Client: The target is nuclear transport factor 2 from Bdelloidea, and the starting binder is a nanobody.
Target sequence: MSDFKAIGKAFIDFYYNKFDTGPRDGVAALYEPVNGMMNFNNSDFAKGAQQIAEKLRSLTFQTISHTVSTMDIQPTYDNCILIVVTGALKADNDPPMQFTETFLLRCINNSWLVINNVFRLILHG
Starting binder sequence: EVQLQESGGGLVQAGGSLRLSCAASGSIAGYDIVGWYRQAPGKQREVVAVIINDGMILYVDSVKGRFTISRDNAKNTVYLQMNSLKPEDTAVYYCNVEDVDNPGLNEWGKGTLVTVSS

Predicted structure:
């Protein structure tokens, strides 16, 4: 059994559960506190736990639910874990929307933390 | 596939302690992810604590330092030691085991109620 699969799966379940049950700015604690980066549906990133928490608090929906459809988990040469998620999310009473989200996790002081995150709604127009 | 049954819930005063047990009908040694979750009335089920493989553990921030998850593969049992209980910990507590290489092996218990009085 490969540890990177179990770590990645448990991390994603934990992350989305915490995001969905709230308060969602609490997931900022899962990021590397100084250099962790999050893109939330645009090309600009928040860096560090404070900016990430502020970005998450600025989101206007009241309720959200993530449903994971696919999850790909790979170890990297430098002891990180790359995770790519596709799925659907439901914010408030809106119709479900498809998304993709990429996580790069690094073990720092025996804790797995996000060093890079990129979230995108999948929009076809 | 295993069946899971939680026990050890009940009514306790704030500041008190409880130990939850989750008995499995068969071996849990092959399950990579073992966890405790809870659901308060009118809320979504939330993660409390998770053990990954050989003892890497995650706790939700609200329980860090107060709760301890453990597994005993020889007894096919998962435990949650809950200390310094608060009214906010009131919920039905569920255990879960998962084999990441076999998505059909994701089993949930039926839950045990914990009520923390102020």
């Amino acid at each position: 059994m490969s540890d990177f699969k179990a770590i990645g799966k448990a991390f994603i379940d934990f992350y989305y559960n915490k995001f969905d049950t709230g308060p969602r700015d609490g997931v900022a604690a899962l990021y590397e506190p100084v250099n962790g980066m999050m893109n939330f549906n645009n090309s600009d990133f928040a860096k560090g736990a404070q900016q990430i928490a502020e970005k998450l608090r600025s989101l206007t929906f009241q309720t959200i639910s993530h449903t994971v459809s696919t999850m790909d988990i790979q170890p990297t040469y430098d002891n990180c874990i790359l995770i790519v998620v596709t799925g659907a999310l439901k914010a408030d009473n809106d119709p479900p929307m498809q998304f993709t989200e990429t996580f790069l996790l690094r073990c720092i002081n025996n804790s797995w933390l996000v060093i890079n995150n990129v979230f995108r709604l999948i929009l076809h127009g | 596939e295993v069946q899971l049954q939680e026990s050890g819930g009940g009514l306790v005063q704030a500041g008190g302690s409880l130990r939850l047990s989750c008995a499995a009908s068969g071996s849990i040694a092959g399950y990579d992810i073992v966890g405790w979750y809870r659901q308060a009335p009118g809320k979504q089920r939330e993660v409390v604590a998770v053990i990954i493989n050989d003892g890497m553990i995650l706790y939700v921030d609200s329980v860090k330092g107060r709760f301890t998850i453990s597994r005993d593969n020889a007894k096919n049992t998962v435990y949650l030691q809950m200390n310094s209980l608060k009214p906010e910990d009131t919920a039905v507590y569920y255990c879960n085991v998962e084999d990441v290489d076999n998505p059909g092996l994701n089993e949930w218990g039926k839950g045990t109620l914990v009520t923390v009085s102020s």
Every structure and every binding effect discussed here comes from a computer prediction, not a laboratory measurement. Quick sanity check on asparagine 53 to lysine with valine 100 to leucine, numbering straight along the chain: gain, loss, or wash? In the binder's CDR2, Asn53 hydrogen-bonds to target Asp3; in CDR3, Val100 packs against target Lys5, Ala6 and Lys9.

Consultant: Loss, by prediction, and a plain one. Leu100 keeps all three of Val100's contacts, but Lys53 makes only marginal contact with Asp3, despite the opposite charges. Binder Ile33 also loses Ala10. The two mutations came together, so neither can be blamed alone. The parent sequence stays as it was.

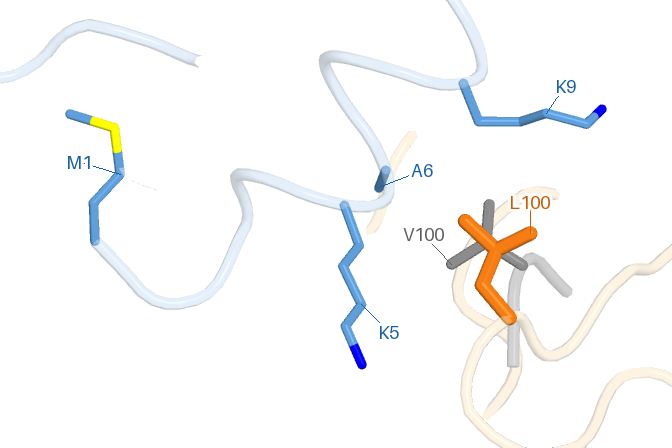
Valine 100 to leucine, old side chain gray and new one orange, with target residues Met1, Lys5, Ala6 and Lys9 in blue. Each close-up shows one of several predicted models, with close polar atoms joined by dashes; the text follows the consensus of the predictions, so the two can differ.

Client: Up, down, or flat: predicted binding after isoleucine 33 to tryptophan plus valine 100 to aspartate? Ile33, in CDR1, rests on target Lys9 and Ala10, while Val100 still covers Lys5, Ala6 and Lys9.

Consultant: Down, and by a large margin in the predictions. The model no longer settles on a binding arrangement, so there are no new contacts to read. Tryptophan's bulk and the charge put in place of a nonpolar valine are both plausible causes, and this trial can't separate them. The parent sequence is unchanged.

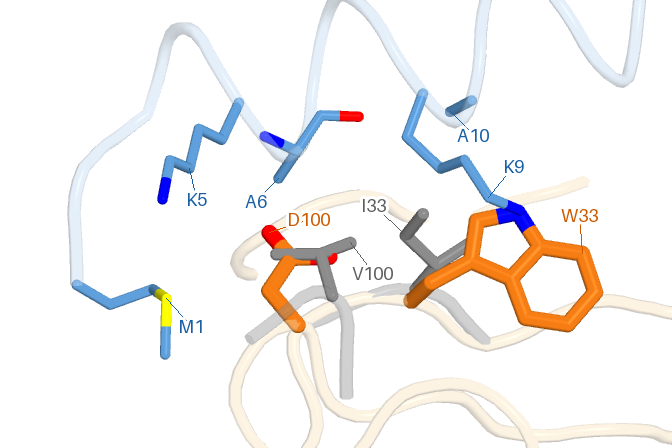
Isoleucine 33 to tryptophan and valine 100 to aspartate, laid onto the earlier design's pose, near target residues Met1, Lys5, Ala6, Lys9 and Ala10.

Client: Where does the variant with asparagine 53 to serine land relative to the parent sequence? This takes the CDR2 residue that hydrogen-bonds to target Asp3 and shortens it.

Consultant: About on par, as predicted. Ser53 only grazes Asp3 and Ala6, and the hydrogen bond is gone. That bond therefore seems to contribute little, perhaps because a small polar side chain is acceptable here. The mutation is not carried forward.

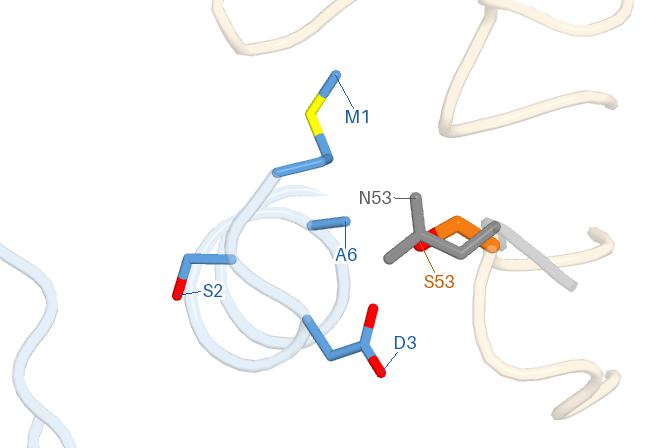
Asparagine 53 to serine, with target residues Met1, Ser2, Asp3 and Ala6.

Client: Suppose glycine 55 to alanine were introduced into the binder. What would happen to its binding? Gly55 is in CDR2 and has no steady contact with the target.

Consultant: It would probably weaken severely: the prediction loses any dependable placement of the binder. The mutation adds a single methyl group at a position that touches nothing, so the contacts don't explain the result. Gly55 stays in the parent sequence.

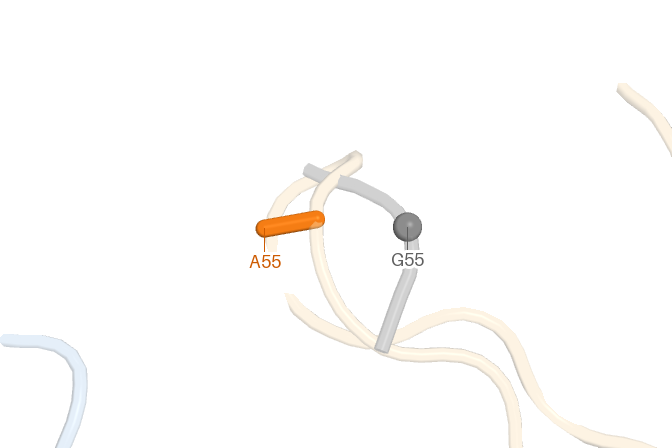
Glycine 55 to alanine, with no target residue close enough to be drawn.

Client: Is isoleucine 33 to valine, together with aspartate 101 to asparagine, tolerated without loss of predicted affinity? Ile33 packs on target Lys9 and Ala10, and Asp101, in CDR3, forms a salt bridge with target Lys5.

Consultant: No, predicted affinity falls sharply, and no reliable complex emerges. Asparagine is neutral, so it can't keep the salt bridge with Lys5, which may be part of the problem. Valine is only slightly smaller than isoleucine, but the pair was tried together and the blame can't be assigned. Neither mutation is kept.

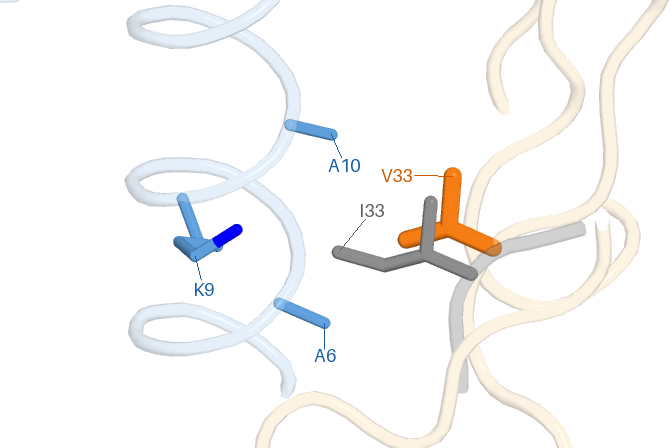
Isoleucine 33 to valine, with target residues Ala6, Lys9 and Ala10.

Client: If you tried isoleucine 52 to valine and methionine 56 to isoleucine in the binder, what outcome for binding would you anticipate? Both are in CDR2. Ile52 packs on target Ala6, Ile7 and Ala10; Met56 packs on target Trp112.

Consultant: An improvement, a plain one in the predictions. Val52 keeps Ala6 and Ile7 but gives up Ala10, while Ile56 holds Trp112 and adds Ile7. Compact nonpolar side chains probably suit this nonpolar patch, though the trial doesn't show which mutation matters more. Both enter the parent sequence.

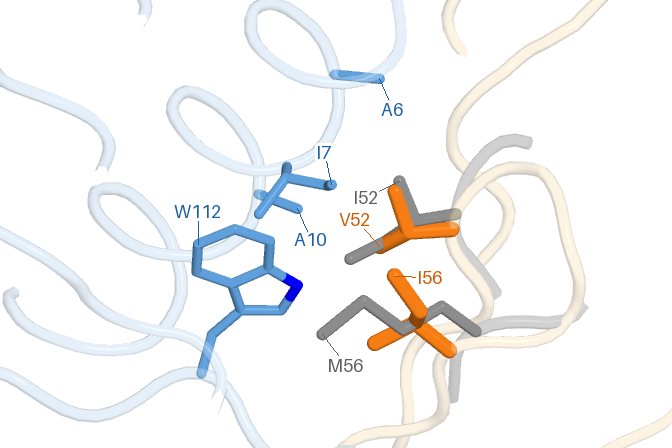
Isoleucine 52 to valine and methionine 56 to isoleucine, with target residues Ala6, Ile7, Ala10 and Trp112.

Client: Now with Val52 and Ile56 in place, a quick sanity check on leucine 58 to glutamate: gain, loss, or wash? Leu58, at the end of CDR2, packs on target Phe14.

Consultant: Loss, and a large one by prediction, with no trustworthy pose left. Glutamate brings a negative charge to a spot where leucine met an aromatic, nonpolar side chain, which is the likely difficulty. Leu58 remains.

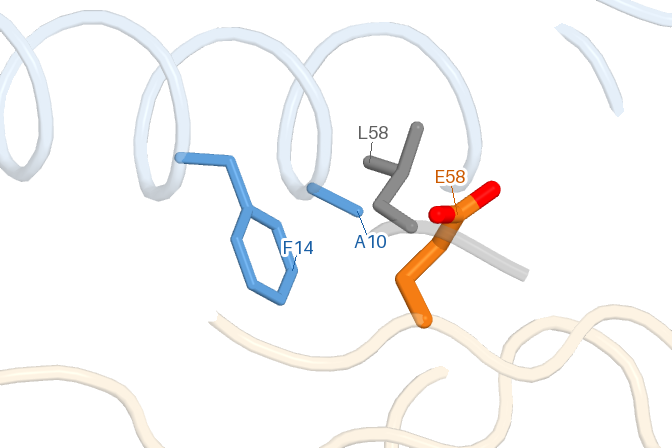
Leucine 58 to glutamate, with target residues Ala10 and Phe14.

Client: Up, down, or flat: predicted binding after valine 52 to tryptophan? Val52 currently packs on target Ala6 and Ile7.

Consultant: Down, heavily, according to the model, which can't place the variant with any confidence. Tryptophan is nonpolar too, so size is the likelier objection: it is far larger than valine. Val52 stays.

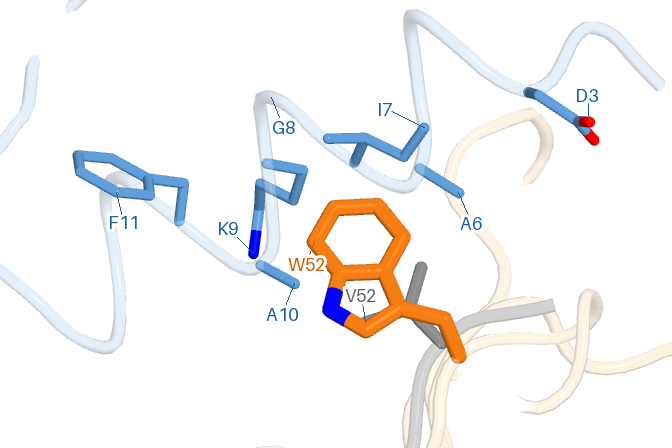
Valine 52 to tryptophan, laid onto the earlier design's pose, near target residues Asp3, Ala6, Ile7, Gly8, Lys9, Ala10 and Phe11.

Client: Where does the variant with isoleucine 33 to threonine land relative to the parent sequence? Ile33 still sits against target Lys9 and Ala10.

Consultant: Roughly level with it, in the predictions. Thr33 makes only slight contact with Ala10 and loses Lys9. A small, partly polar side chain seems acceptable here, even with less packing. With no gain predicted, Ile33 is retained.

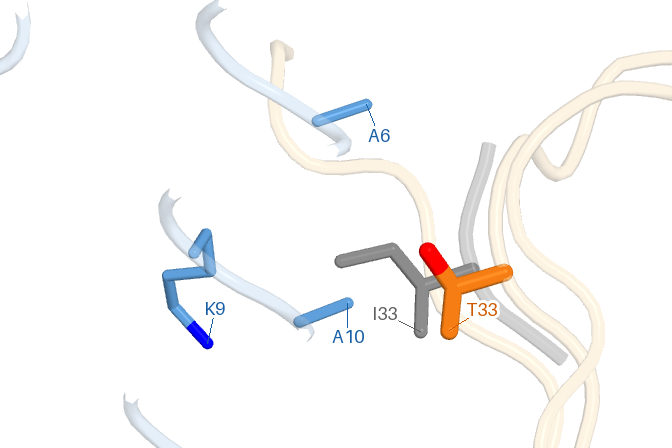
Isoleucine 33 to threonine, with target residues Ala6, Lys9 and Ala10.

Client: Suppose aspartate 54 to glycine and tyrosine 59 to phenylalanine were introduced into the binder. What would happen to its binding? Both are in CDR2; Asp54 has no steady target contact, and Tyr59 lightly touches target Phe14.

Consultant: It would probably weaken, a plain predicted decline. Gly54 still touches nothing and Phe59 still only brushes Phe14. Nearby, Val52 gains Ala10 while Asn53 loses its hydrogen bond to Asp3, a loss that serine 53 showed to be cheap. The contacts don't account for the drop or divide it between the mutations. Neither is kept.

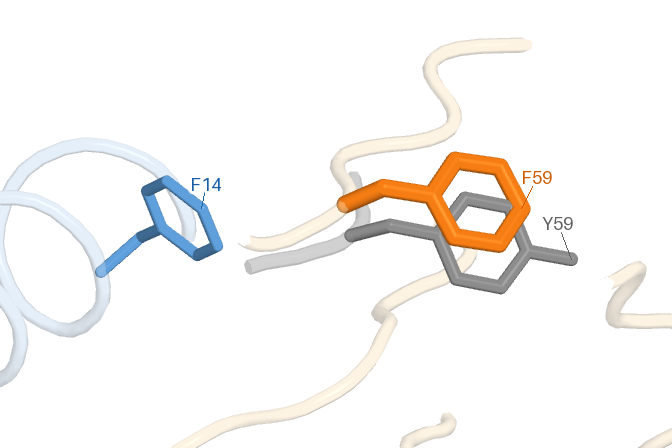
Tyrosine 59 to phenylalanine, with target residue Phe14.

Client: Is aspartate 99 to alanine tolerated without loss of predicted affinity? Asp99 is in CDR3 and makes no steady contact with the target.

Consultant: Yes, and predicted affinity even improves, plainly. Ala99 makes no steady contact either, so the interface offers no explanation for the gain. The mutation joins the parent sequence.

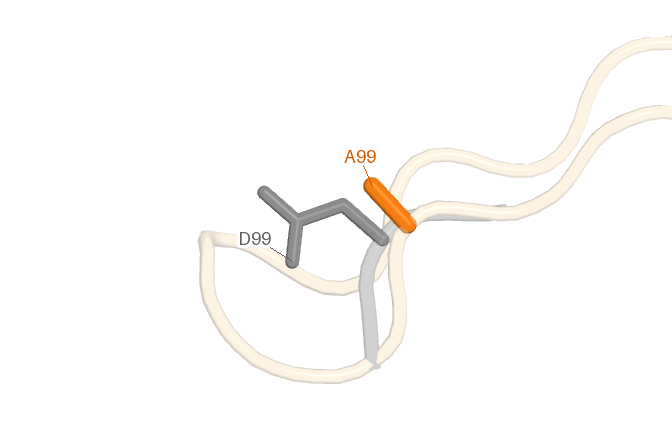
Aspartate 99 to alanine, with no target residue close enough to be drawn.

Client: With Ala99 included, if you tried tyrosine 59 to leucine in the binder, what outcome for binding would you anticipate? Tyr59 has only light contact with target Phe14.

Consultant: An improvement, again a plain one by prediction. Leu59 itself still barely reaches Phe14. The changes are next door: Leu58 now packs on Ala10, and Val60 trades Lys18 for Phe14. A nonpolar leucine may favor this greater nonpolar contact by its neighbors. Leu59 is carried forward.

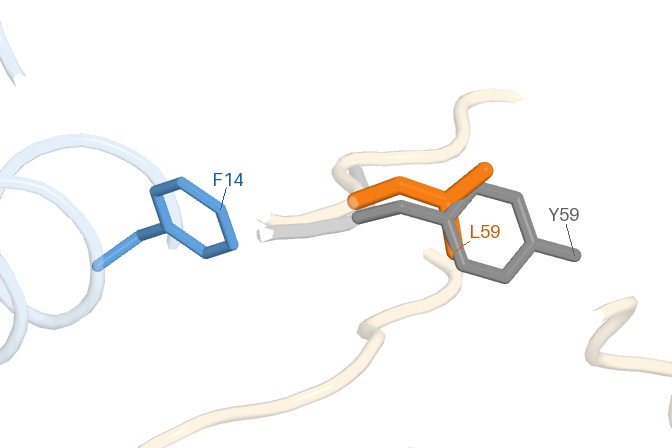
Tyrosine 59 to leucine, with target residue Phe14.

Client: Quick sanity check on aspartate 101 to proline: gain, loss, or wash? In the current parent sequence, Asp101 only lightly touches target Lys5, no longer forming the salt bridge seen at the start.

Consultant: Loss, a plain one in the predictions. Pro101 has no steady target contact, and Leu58 loses Ala10. Removing a negative charge near a positive lysine is a likely contributor. Asp101 stays.

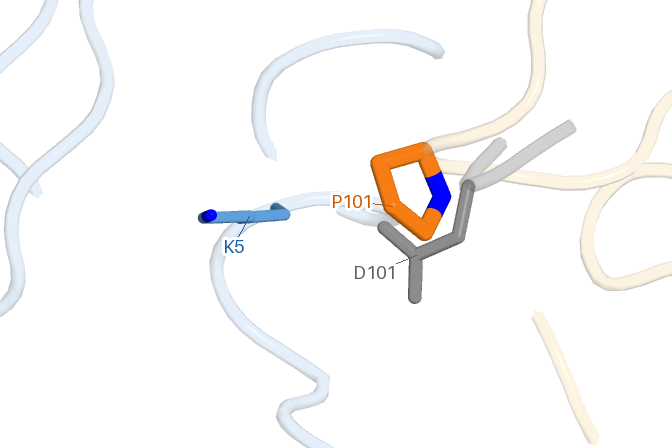
Aspartate 101 to proline, with target residue Lys5.

Client: Up, down, or flat: predicted binding after isoleucine 33 to phenylalanine? Ile33 still packs on target Lys9 and Ala10.

Consultant: Down, by a large predicted margin, with no convincing pose. Phenylalanine keeps the nonpolar character but is bulkier, so size is the likely problem. Ile33 stays.

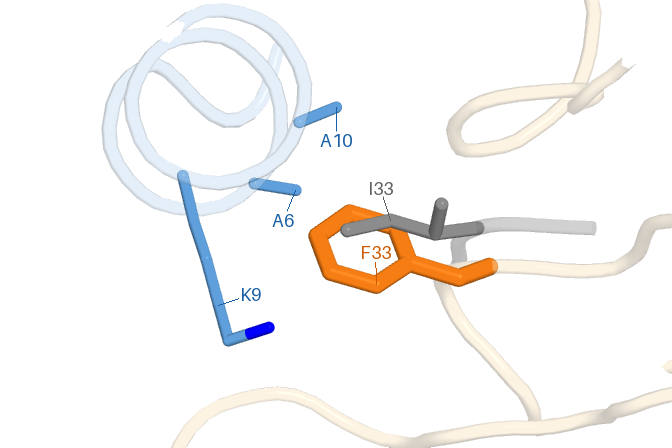
Isoleucine 33 to phenylalanine, with target residues Ala6, Lys9 and Ala10.

Client: Where does the variant with isoleucine 56 to threonine land relative to the parent sequence? Ile56 packs on target Ile7 and Trp112.

Consultant: Above it, plainly, in the predictions. Thr56 still packs on Trp112 and adds a hydrogen bond to it, giving up Ile7. Meanwhile Asp54 comes to rest on Asp3 and Ile7, and Asn53 loses its hydrogen bond to Asp3. Threonine is small and can hydrogen-bond, which probably suits this spot. It is carried forward.

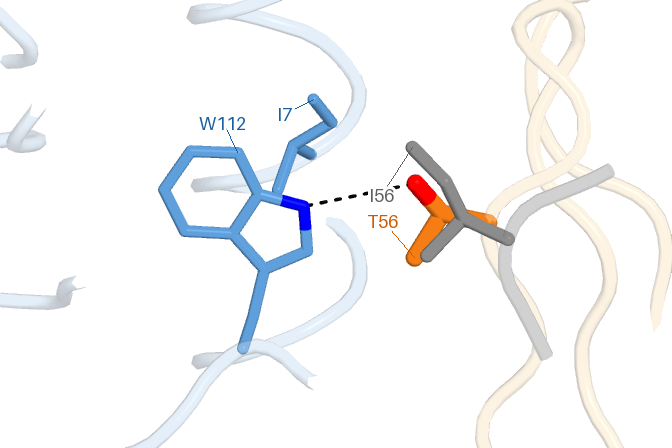
Isoleucine 56 to threonine, with target residues Ile7 and Trp112.

Client: Which design is best overall, and what does this target want from a binder?

Consultant: The best is this last variant, predicted to bind far better than the start. It carries isoleucine 52 to valine, methionine 56 to threonine, tyrosine 59 to leucine and aspartate 99 to alanine.
Final binder sequence: EVQLQESGGGLVQAGGSLRLSCAASGSIAGYDIVGWYRQAPGKQREVVAVIVNDGTILLVDSVKGRFTISRDNAKNTVYLQMNSLKPEDTAVYYCNVEAVDNPGLNEWGKGTLVTVSS

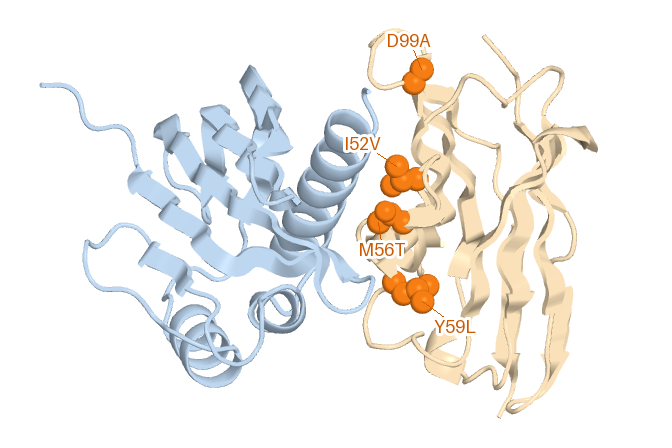
The whole final complex, target pale blue and binder pale orange, with side chains that differ from the start as orange spheres.

Consultant: The predictions favor a compact, mostly nonpolar CDR2 over the target's Ala6, Ile7, Ala10 and Phe14. That means valine at 52, not tryptophan; leucine at 58, not glutamate; and leucine at 59. At 56, threonine suits Trp112 better than isoleucine. Position 53 tolerates serine, and Gly55 is best left alone, for reasons the contacts don't show.

In CDR1, isoleucine 33 is a sound choice and threonine an acceptable one, while large aromatics are best avoided. In CDR3, the target's Lys5 and Lys9 favor negative charge: keep Asp101, and keep Glu98, which pairs with Lys9 but was never varied. Alanine at 99 helps, unexplained. Val100 packs well, but its replacements were tried only alongside other mutations, so its own importance remains open.